# Mutating a nanobody against a MerR regulator

The target is a DNA-binding transcriptional MerR regulator from Actinomycetes.

Target sequence: MPDVEDRLSIGDVAARTGLSVHTLRFYEREGILANPIERTVGGRRYYSSHDVAWLNLCLVLRGSGMPLPTIRRYTELARQGDGTEAERLALLREHEQSVLEQIRSLNQSLDLIRHKVAIYEDYLEGSVPLTD

Starting nanobody (VHH), numbered sequentially along the chain: QVQLQESGGGLVQAGGSLRLSCAASGRNFYILQMGWYRQAPGKERELVATIFVNGNANYADSVRGRFTIARDNAKNTVYLQMNSLNPEDTAVYYCNAIAFLSSKPGPYEYWGQGTQVTVSS

The predicted pose of the binder on its target:
Amino acid sequence: MPDVEDRLSIGDVAARTGLSVHTLRFYEREGILANPIERTVGGRRYYSSHDVAWLNLCLVLRGSGMPLPTIRRYTELARQGDGTEAERLALLREHEQSVLEQIRSLNQSLDLIRHKVAIYEDYLEGSVPLTD
Amino acid sequence: QVQLQESGGGLVQAGGSLRLSCAASGRNFYILQMGWYRQAPGKERELVATIFVNGNANYADSVRGRFTIARDNAKNTVYLQMNSLNPEDTAVYYCNAIAFLSSKPGPYEYWGQGTQVTVSS
Repeated sequence: MPDVEDRLSIGDVAARTGLSVHTLRFYEREGILANPIERTVGGRRYYSSHDVAWLNLCLVLRGSGMPLPTIRRYTELARQGDGTEAERLALLREHEQSVLEQIRSLNQSLDLIRHKVAIYEDYLEGSVPLTD
Repeated sequence: QVQLQESGGGLVQAGGSLRLSCAASGRNFYILQMGWYRQAPGKERELVATIFVNGNANYADSVRGRFTIARDNAKNTVYLQMNSLNPEDTAVYYCNAIAFLSSKPGPYEYWGQGTQVTVSS
């Protein structure tokens, strides 16, 4: 199994995640992406495979609509480790309810769209006039 | 612990196609991202493609338009359809996954053992 502690440049992280370097810098500033381990030589920035794995989790949370401050809080709690499991669960349960509400709203919209699609399909097949 | 099992490698003529598969197995894990990397002899391992749990995919420029990555979340399996193969695609292809385990705090990276793809001219 390959070594899980790679020396990854910010460009390597960008390639693996599909994000721009600009976006990665933003996530560093927001506390979402860990600051790179800087060595004394030249101030070069290196990331580990663990940093990429953690970033991927945060991107999934972000993509589901979780607010950035909440993602930051979740990250902080996870870094603290033992004893924060209940608070982390509470954050996730709150977000779960938010996602379920979004799904309900989208399903209502889908019902309307499906109704319109059916009406237009019938009209175009010549079976039923739109007004009748 | 998550284990990755690749399959589908082999010998194919230039212009041909292959489909690689990689199944993740283990207990109580959740996959955030899967991907394929490749390493030719004497070269560094390079990214081929990744796919997030939501279906968003990223490709290396050298394979864009020729390769397609897809996933079946129910089977925790990722596929790489490789079309229009040329000899420069010859490499060991490694499956990669980023996942978390319900018994551990952070996500981890996992690698398969690799499968050989050889494209003859």

Every structure and effect described here is a computed prediction, unconfirmed by experiment.

## Mutant 1

The starting nanobody is the first reference, and its CDR3 residue Ile98 rests against target Ala53. What effect does p.Ile98Ala have on complex formation?

Result: Complex formation is predicted to be disfavoured, and the reference stays. The mutant cannot be placed reliably on the target. Target Ala53 has only a methyl side chain, so the binder probably needs a larger one to reach it.

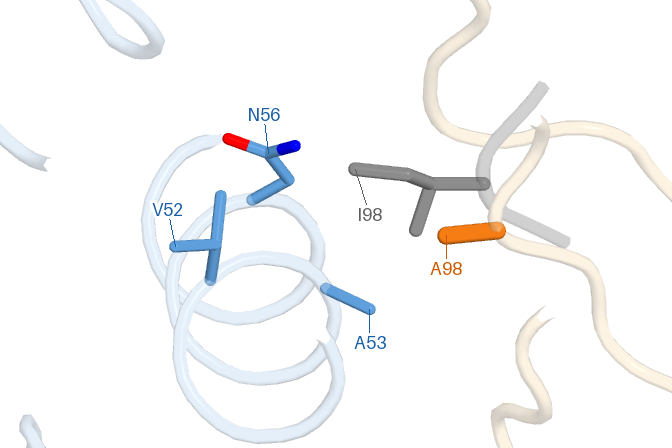
The p.Ile98Ala site, with the old side chain in gray, the new one in orange, and target Val52, Ala53 and Asn56 in blue. Throughout, dashed lines are the polar contacts of just the one model drawn; some don't hold up in repeat predictions, and the text doesn't count them.

## Mutant 2

Binder Thr50 (CDR2) grazes target Arg16, while binder Pro107 (CDR3) lies against target Ala53 and Trp54. True or false: p.Thr50Arg + p.Pro107Ala changes binding very little.

Result: False; predicted binding deteriorates, no dependable complex emerges, and the pair is dropped. The new arginine may repel target Arg16, and alanine gives up proline's rigid ring, but the two effects cannot be separated here.

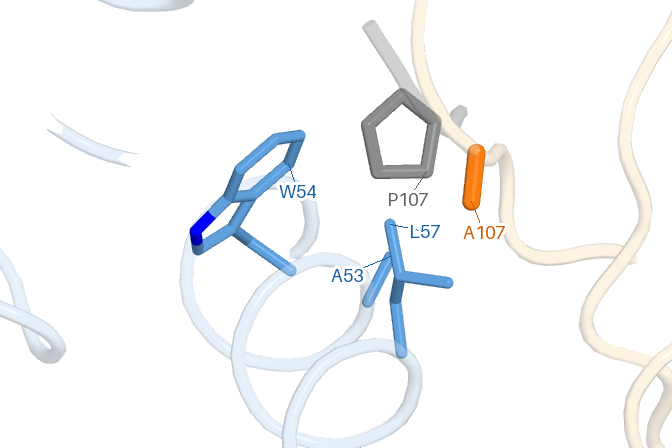
The p.Pro107Ala site beside target Ala53, Trp54 and Leu57.

## Mutant 3

Binder Glu109 (CDR3) forms a salt bridge with target Arg16, and both touches and hydrogen-bonds to target Ser49. Does p.Glu109Asp cost us anything in binding?

Result: Yes, binding is predicted to weaken, so Glu109 stays. The mutant's position on the target is uncertain. Aspartate keeps the charge but is one methylene shorter, which suggests that these polar contacts depend on reach as well as charge.

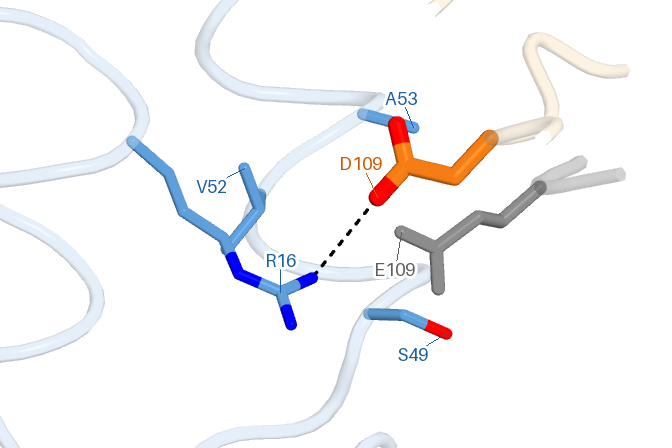
The p.Glu109Asp site with target Arg16, Ser49, Val52 and Ala53.

## Mutant 4

Binder Leu32 (CDR1) contacts target Asn56 and Leu57, and binder Tyr108 (CDR3) brushes target Ala53. Imagine a binder that differs from the reference only by p.Leu32Phe + p.Tyr108Phe. How would its affinity compare?

Result: Predicted affinity is lower, with no well-defined binding mode, and neither mutation is kept. An aromatic ring may fit poorly in leucine's place, although loss of the tyrosine hydroxyl could also matter.

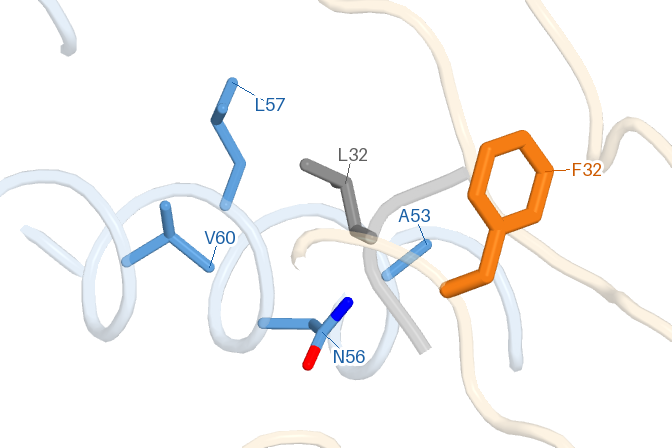
The p.Leu32Phe site facing target Ala53, Asn56, Leu57 and Val60.

## Mutant 5

Binder Gln33 (CDR1) sits against target Asn56 and hydrogen-bonds to it and to the backbone of target Arg16. Predict the outcome of p.Gln33Tyr for complex formation.

Result: Complex formation is predicted to be disfavoured, and Gln33 stays. The modelled complex is too uncertain to show new contacts. A rigid ring probably cannot adapt to this polar spot as glutamine's flexible chain does.

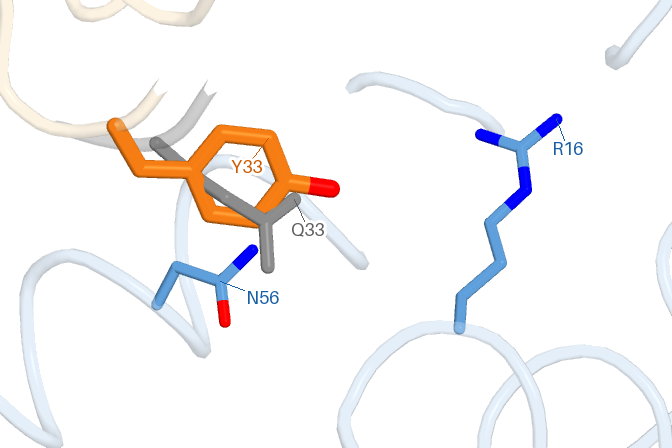
The p.Gln33Tyr site with target Arg16 and Asn56.

## Mutant 6

Binder Asn54 (CDR2) has no consistent contact with the target. True or false: compared with the reference, p.Asn54Phe changes binding very little.

Result: False; predicted binding improves, and this mutant becomes the reference. Binder Phe54 settles against target Val60 and Gly63. Glycine has no side chain and leaves the helix surface open, so the ring plausibly covers a nonpolar patch that asparagine leaves unused.

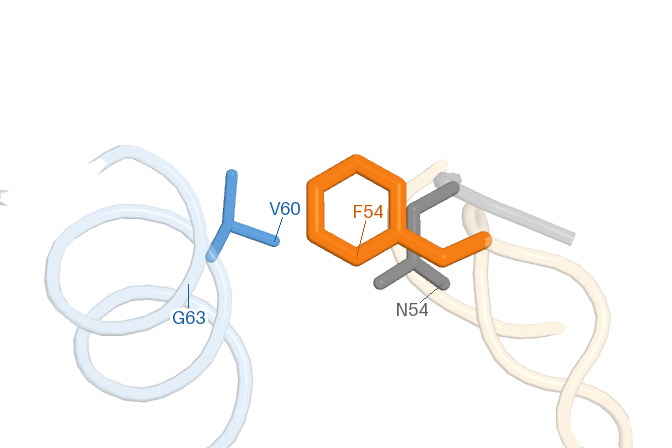
The p.Asn54Phe site beside target Val60 and Gly63.

## Mutant 7

Binder Phe52 (CDR2) leans on target Leu59, and binder Gly106 (CDR3) only just reaches target Trp54. Does p.Phe52Asn + p.Gly106Asp cost us anything in binding?

Result: No, it gains predicted binding, and both mutations enter the reference. Binder Asp106 hydrogen-bonds to target His50 and lies against both His50 and Trp54, while binder Asn52 has no regular partner. Binder Phe54 now also reaches target Ser64, but binder Gln33 and Asn58 let go of target Asn56 and Gly18, respectively. Pairing a carboxylate with histidine is a likely source of the gain, though neither mutation is tested alone.

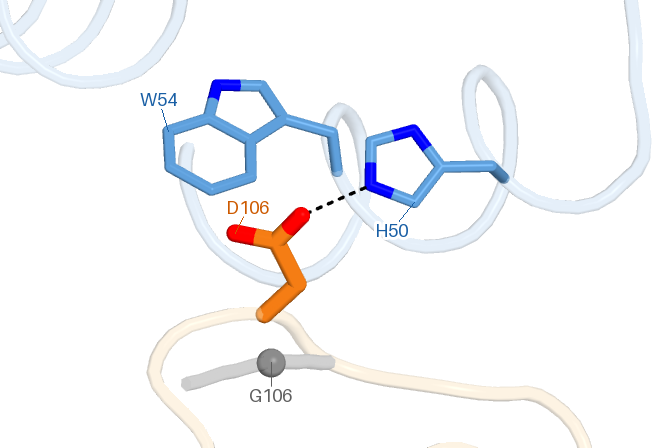
The p.Gly106Asp site with target His50 and Trp54.

## Mutant 8

The binder's own Asn56 (CDR2) makes no lasting contact with the target. Imagine the reference changed only by p.Asn56Glu. How would its affinity compare?

Result: Predicted affinity is roughly unchanged, and the reference stays. Glutamate finds no partner either, so the added charge is presumably too far from the target to matter.

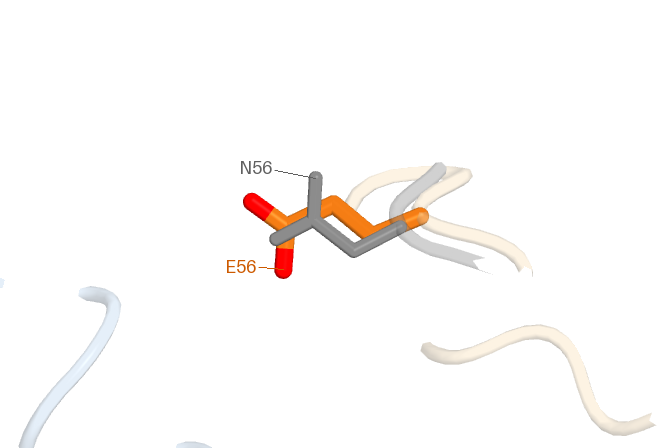
The binder's p.Asn56Glu site, with no target residue near enough to draw.

## Mutant 9

Binder Leu32 now nestles against target Leu57 and Val60, and binder Tyr108 against target Met1. Predict how p.Leu32Trp + p.Tyr108Arg affects complex formation.

Result: Complex formation is predicted to be strongly disfavoured, with no trustworthy placement, and the pair is discarded. Tryptophan may be too bulky for leucine's place on the helix, and arginine puts a charge where a ring meets methionine. Either or both could be responsible.

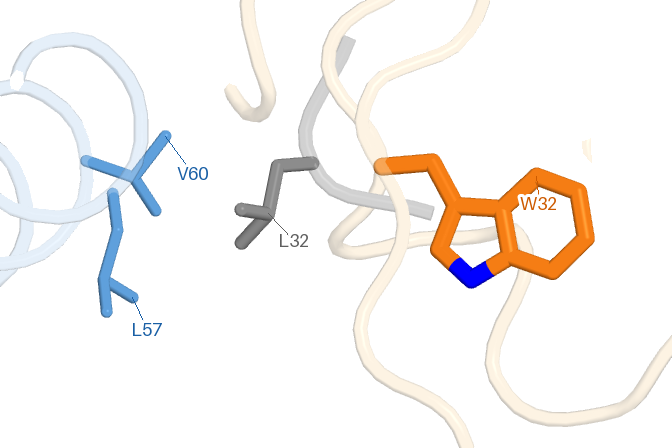
The p.Leu32Trp site with target Leu57 and Val60, the mutant overlaid on the reference pose.

## Mutant 10

Binder Pro105 (CDR3) lightly touches target Trp54 and Arg88. True or false: p.Pro105Leu changes binding very little.

Result: False; modelled binding improves, and the mutation joins the reference. Binder Leu105 only skims target Glu85 and Arg88, while binder Gln33 regains its hydrogen bond to target Asn56. The local contacts do not explain the gain; removing proline's backbone constraint may let the loop sit more comfortably.

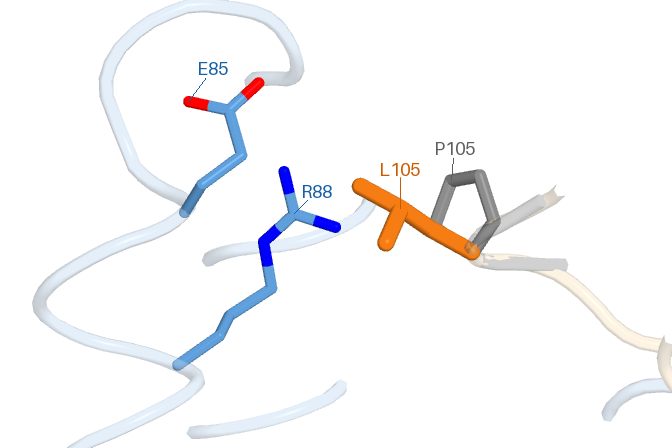
The p.Pro105Leu site near target Glu85 and Arg88.

## Mutant 11

Binder Pro107 now fits against target Ala53, Trp54 and Leu57. Does p.Pro107Asn cost us anything in binding?

Result: Yes, some predicted binding is lost, so Pro107 stays. Binder Asn107 still meets target Ala53 and Leu57, but neither it nor binder Asp106 rests on target Trp54. Hydrogen bonds from binder Tyr37 to the target Arg16 backbone and from binder Glu109 to target Ser49 also go, and new contacts with target Ala15 and Val60 apparently do not compensate. Proline's nonpolar ring probably suits this hydrophobic patch and steadies its neighbours.

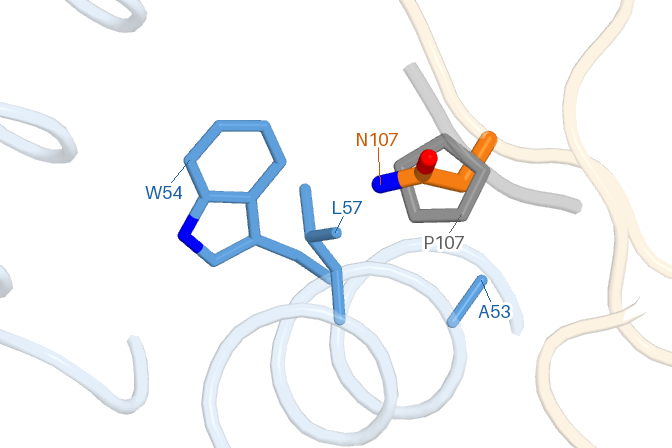
The p.Pro107Asn site with target Ala53, Trp54 and Leu57.

## Mutant 12

Binder Phe54 covers target Val60, Gly63 and Ser64, whereas binder Leu101 (CDR3) has no stable target contact. Imagine a version carrying p.Phe54Ile + p.Leu101Asp. How would its affinity compare with the reference?

Result: Lower affinity is predicted, and neither mutation is kept. The binder shifts, bringing its Ile54 onto target Leu59, while its Asp101 remains unengaged. Binder Asn52 gains hydrogen bonds to target Asn56 and the Thr17 backbone, binder Leu32 trades target Val60 for Asn56, and binder Tyr37 leaves target Arg16. Branched isoleucine may cover the shallow patch less well than a flat ring, though the new charge at binder position 101 could contribute.

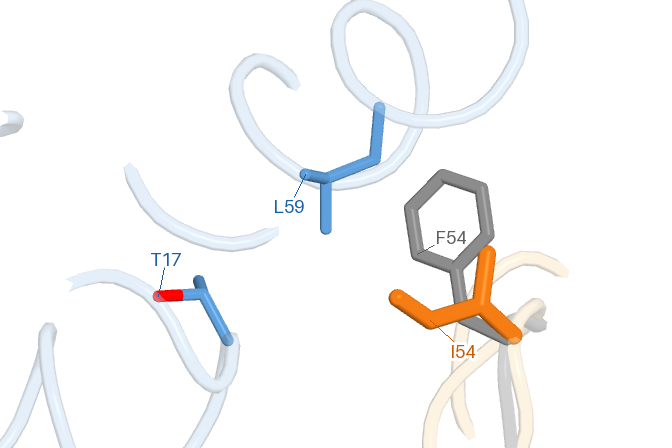
The p.Phe54Ile site with target Thr17 and Leu59, the reference binder overlaid on the new pose.

## Mutant 13

Binder Gln33 currently touches and hydrogen-bonds to target Asn56. Predict the effect of p.Gln33Arg on complex formation.

Result: Complex formation is predicted to be essentially unaffected, and Gln33 stays. Binder Arg33 keeps the contact without the hydrogen bond, and binder Val53 picks up target Val60. Since arginine is tolerated and tyrosine, in an earlier reference, is not, flexibility may matter more here than that bond.

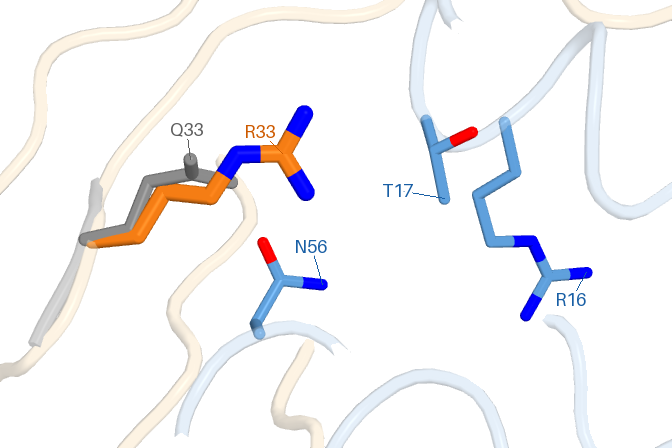
The p.Gln33Arg site with target Arg16, Thr17 and Asn56.

## Mutant 14

Binder Leu32 contacts target Leu57 and Val60; binder Asp106 lies against target His50 and Trp54, hydrogen-bonding to the histidine. True or false: p.Leu32Met + p.Asp106Leu changes binding very little.

Result: False; predicted binding deteriorates sharply, no convincing complex emerges, and the pair is dropped. A leucine side chain cannot hydrogen-bond to target His50, and methionine may fit less snugly than binder Leu32. How the loss divides between them is unknown.

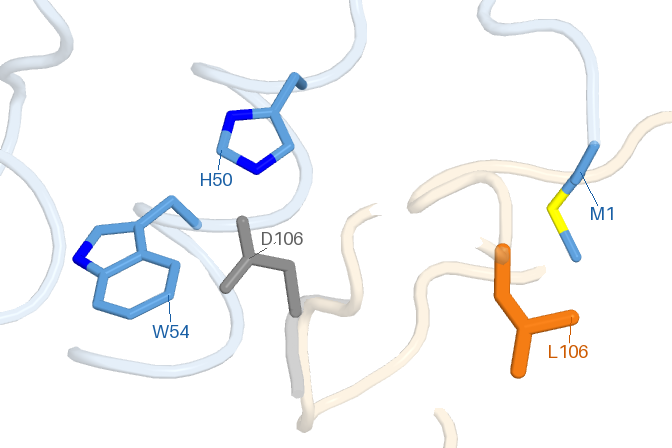
The p.Asp106Leu site with target Met1, His50 and Trp54, the mutant overlaid on the reference pose.

## Mutant 15

Binder Asn28 (CDR1) has no persistent target contact, and binder Phe100 (CDR3) now only grazes target Leu57. Does p.Asn28Gly + p.Phe100Leu cost us anything in binding?

Result: No, a gain is predicted, and both mutations are carried forward. Binder Leu100 sits properly against target Leu57, while binder Gly28 stays out of contact. Binder Val53 gains target Val60, and binder Tyr37 loses its hydrogen bond to the target Arg16 backbone. The smaller leucine may fit the helix better, but glycine could also help by loosening CDR1.

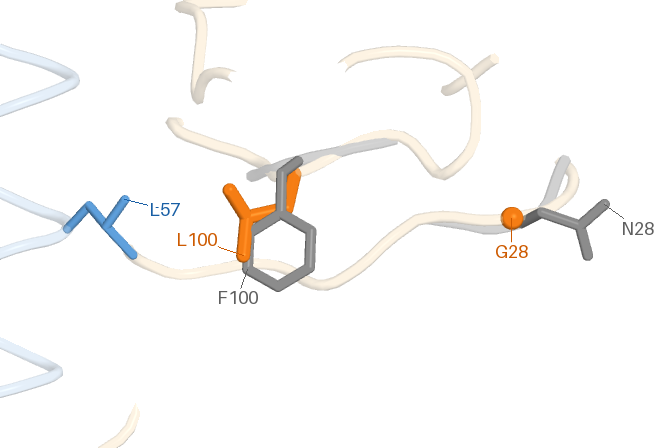
The p.Asn28Gly + p.Phe100Leu sites, shown with target Leu57.

## Mutant 16

Binder Leu32 and Leu100 both meet target Leu57, and the former also meets target Val60. Imagine the reference altered only by p.Leu32Val + p.Leu100Tyr. How would its affinity compare?

Result: Affinity is expected to be lower, and the reference stays. Binder Val32 keeps leucine's partners, but binder Tyr100 has no firm contact and binder Val53 loses target Val60. Binder Tyr37, Leu47 and Trp111 gain contacts around target Arg16 and Thr17. Poorer coverage of the hydrophobic helix face probably outweighs these, and either mutation could contribute.

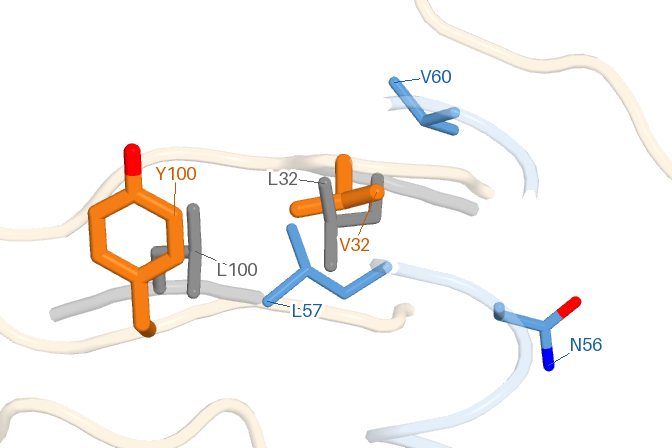
The p.Leu32Val + p.Leu100Tyr sites with target Asn56, Leu57 and Val60.

## What this target wants from a binder

The best design is mutant 15, which is predicted to bind far better than the start. It carries p.Asn28Gly + p.Phe52Asn + p.Asn54Phe + p.Phe100Leu + p.Pro105Leu + p.Gly106Asp.

Final sequence: QVQLQESGGGLVQAGGSLRLSCAASGRGFYILQMGWYRQAPGKERELVATINVFGNANYADSVRGRFTIARDNAKNTVYLQMNSLNPEDTAVYYCNAIALLSSKLDPYEYWGQGTQVTVSS

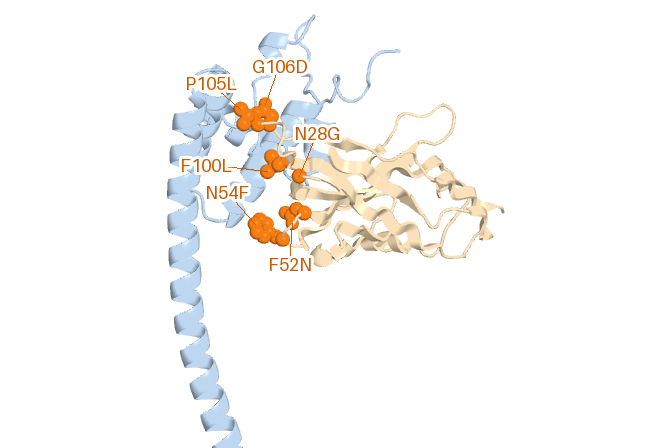
The whole final complex, with the target in pale blue, the binder in pale orange and the side chains that differ from the start as orange spheres.

The predictions favour close nonpolar coverage of the target's helical surface from Ala53 to Ser64. Binder Ile98 supplies enough length to reach target Ala53 and Asn56, and the ring of binder Pro107 fits target Ala53, Trp54 and Leu57. Binder Leu32, Val53 and Leu100 place medium-sized aliphatic groups around target Leu57 and Val60, and binder Phe54 extends an aromatic face over target Val60, Gly63 and Ser64.

Beside this core, they favour acidic side chains with suitable reach: binder Glu109 for target Arg16 and Ser49, and binder Asp106 for target His50. Binder Tyr37 and Tyr108 rest on target Arg16 and His50, respectively, and binder Asn58 hydrogen-bonds to the target Ala15 backbone. Binder position 33 accepts flexible glutamine or arginine, and position 105 does better with leucine than proline.

The predictions disfavour shortening binder Ile98 or Glu109, tyrosine at position 33 and asparagine at position 107. Replacements of binder Leu32, Phe54, Leu100 and Asp106 also fare worse and are best avoided, though each comes with a second mutation that may share the blame.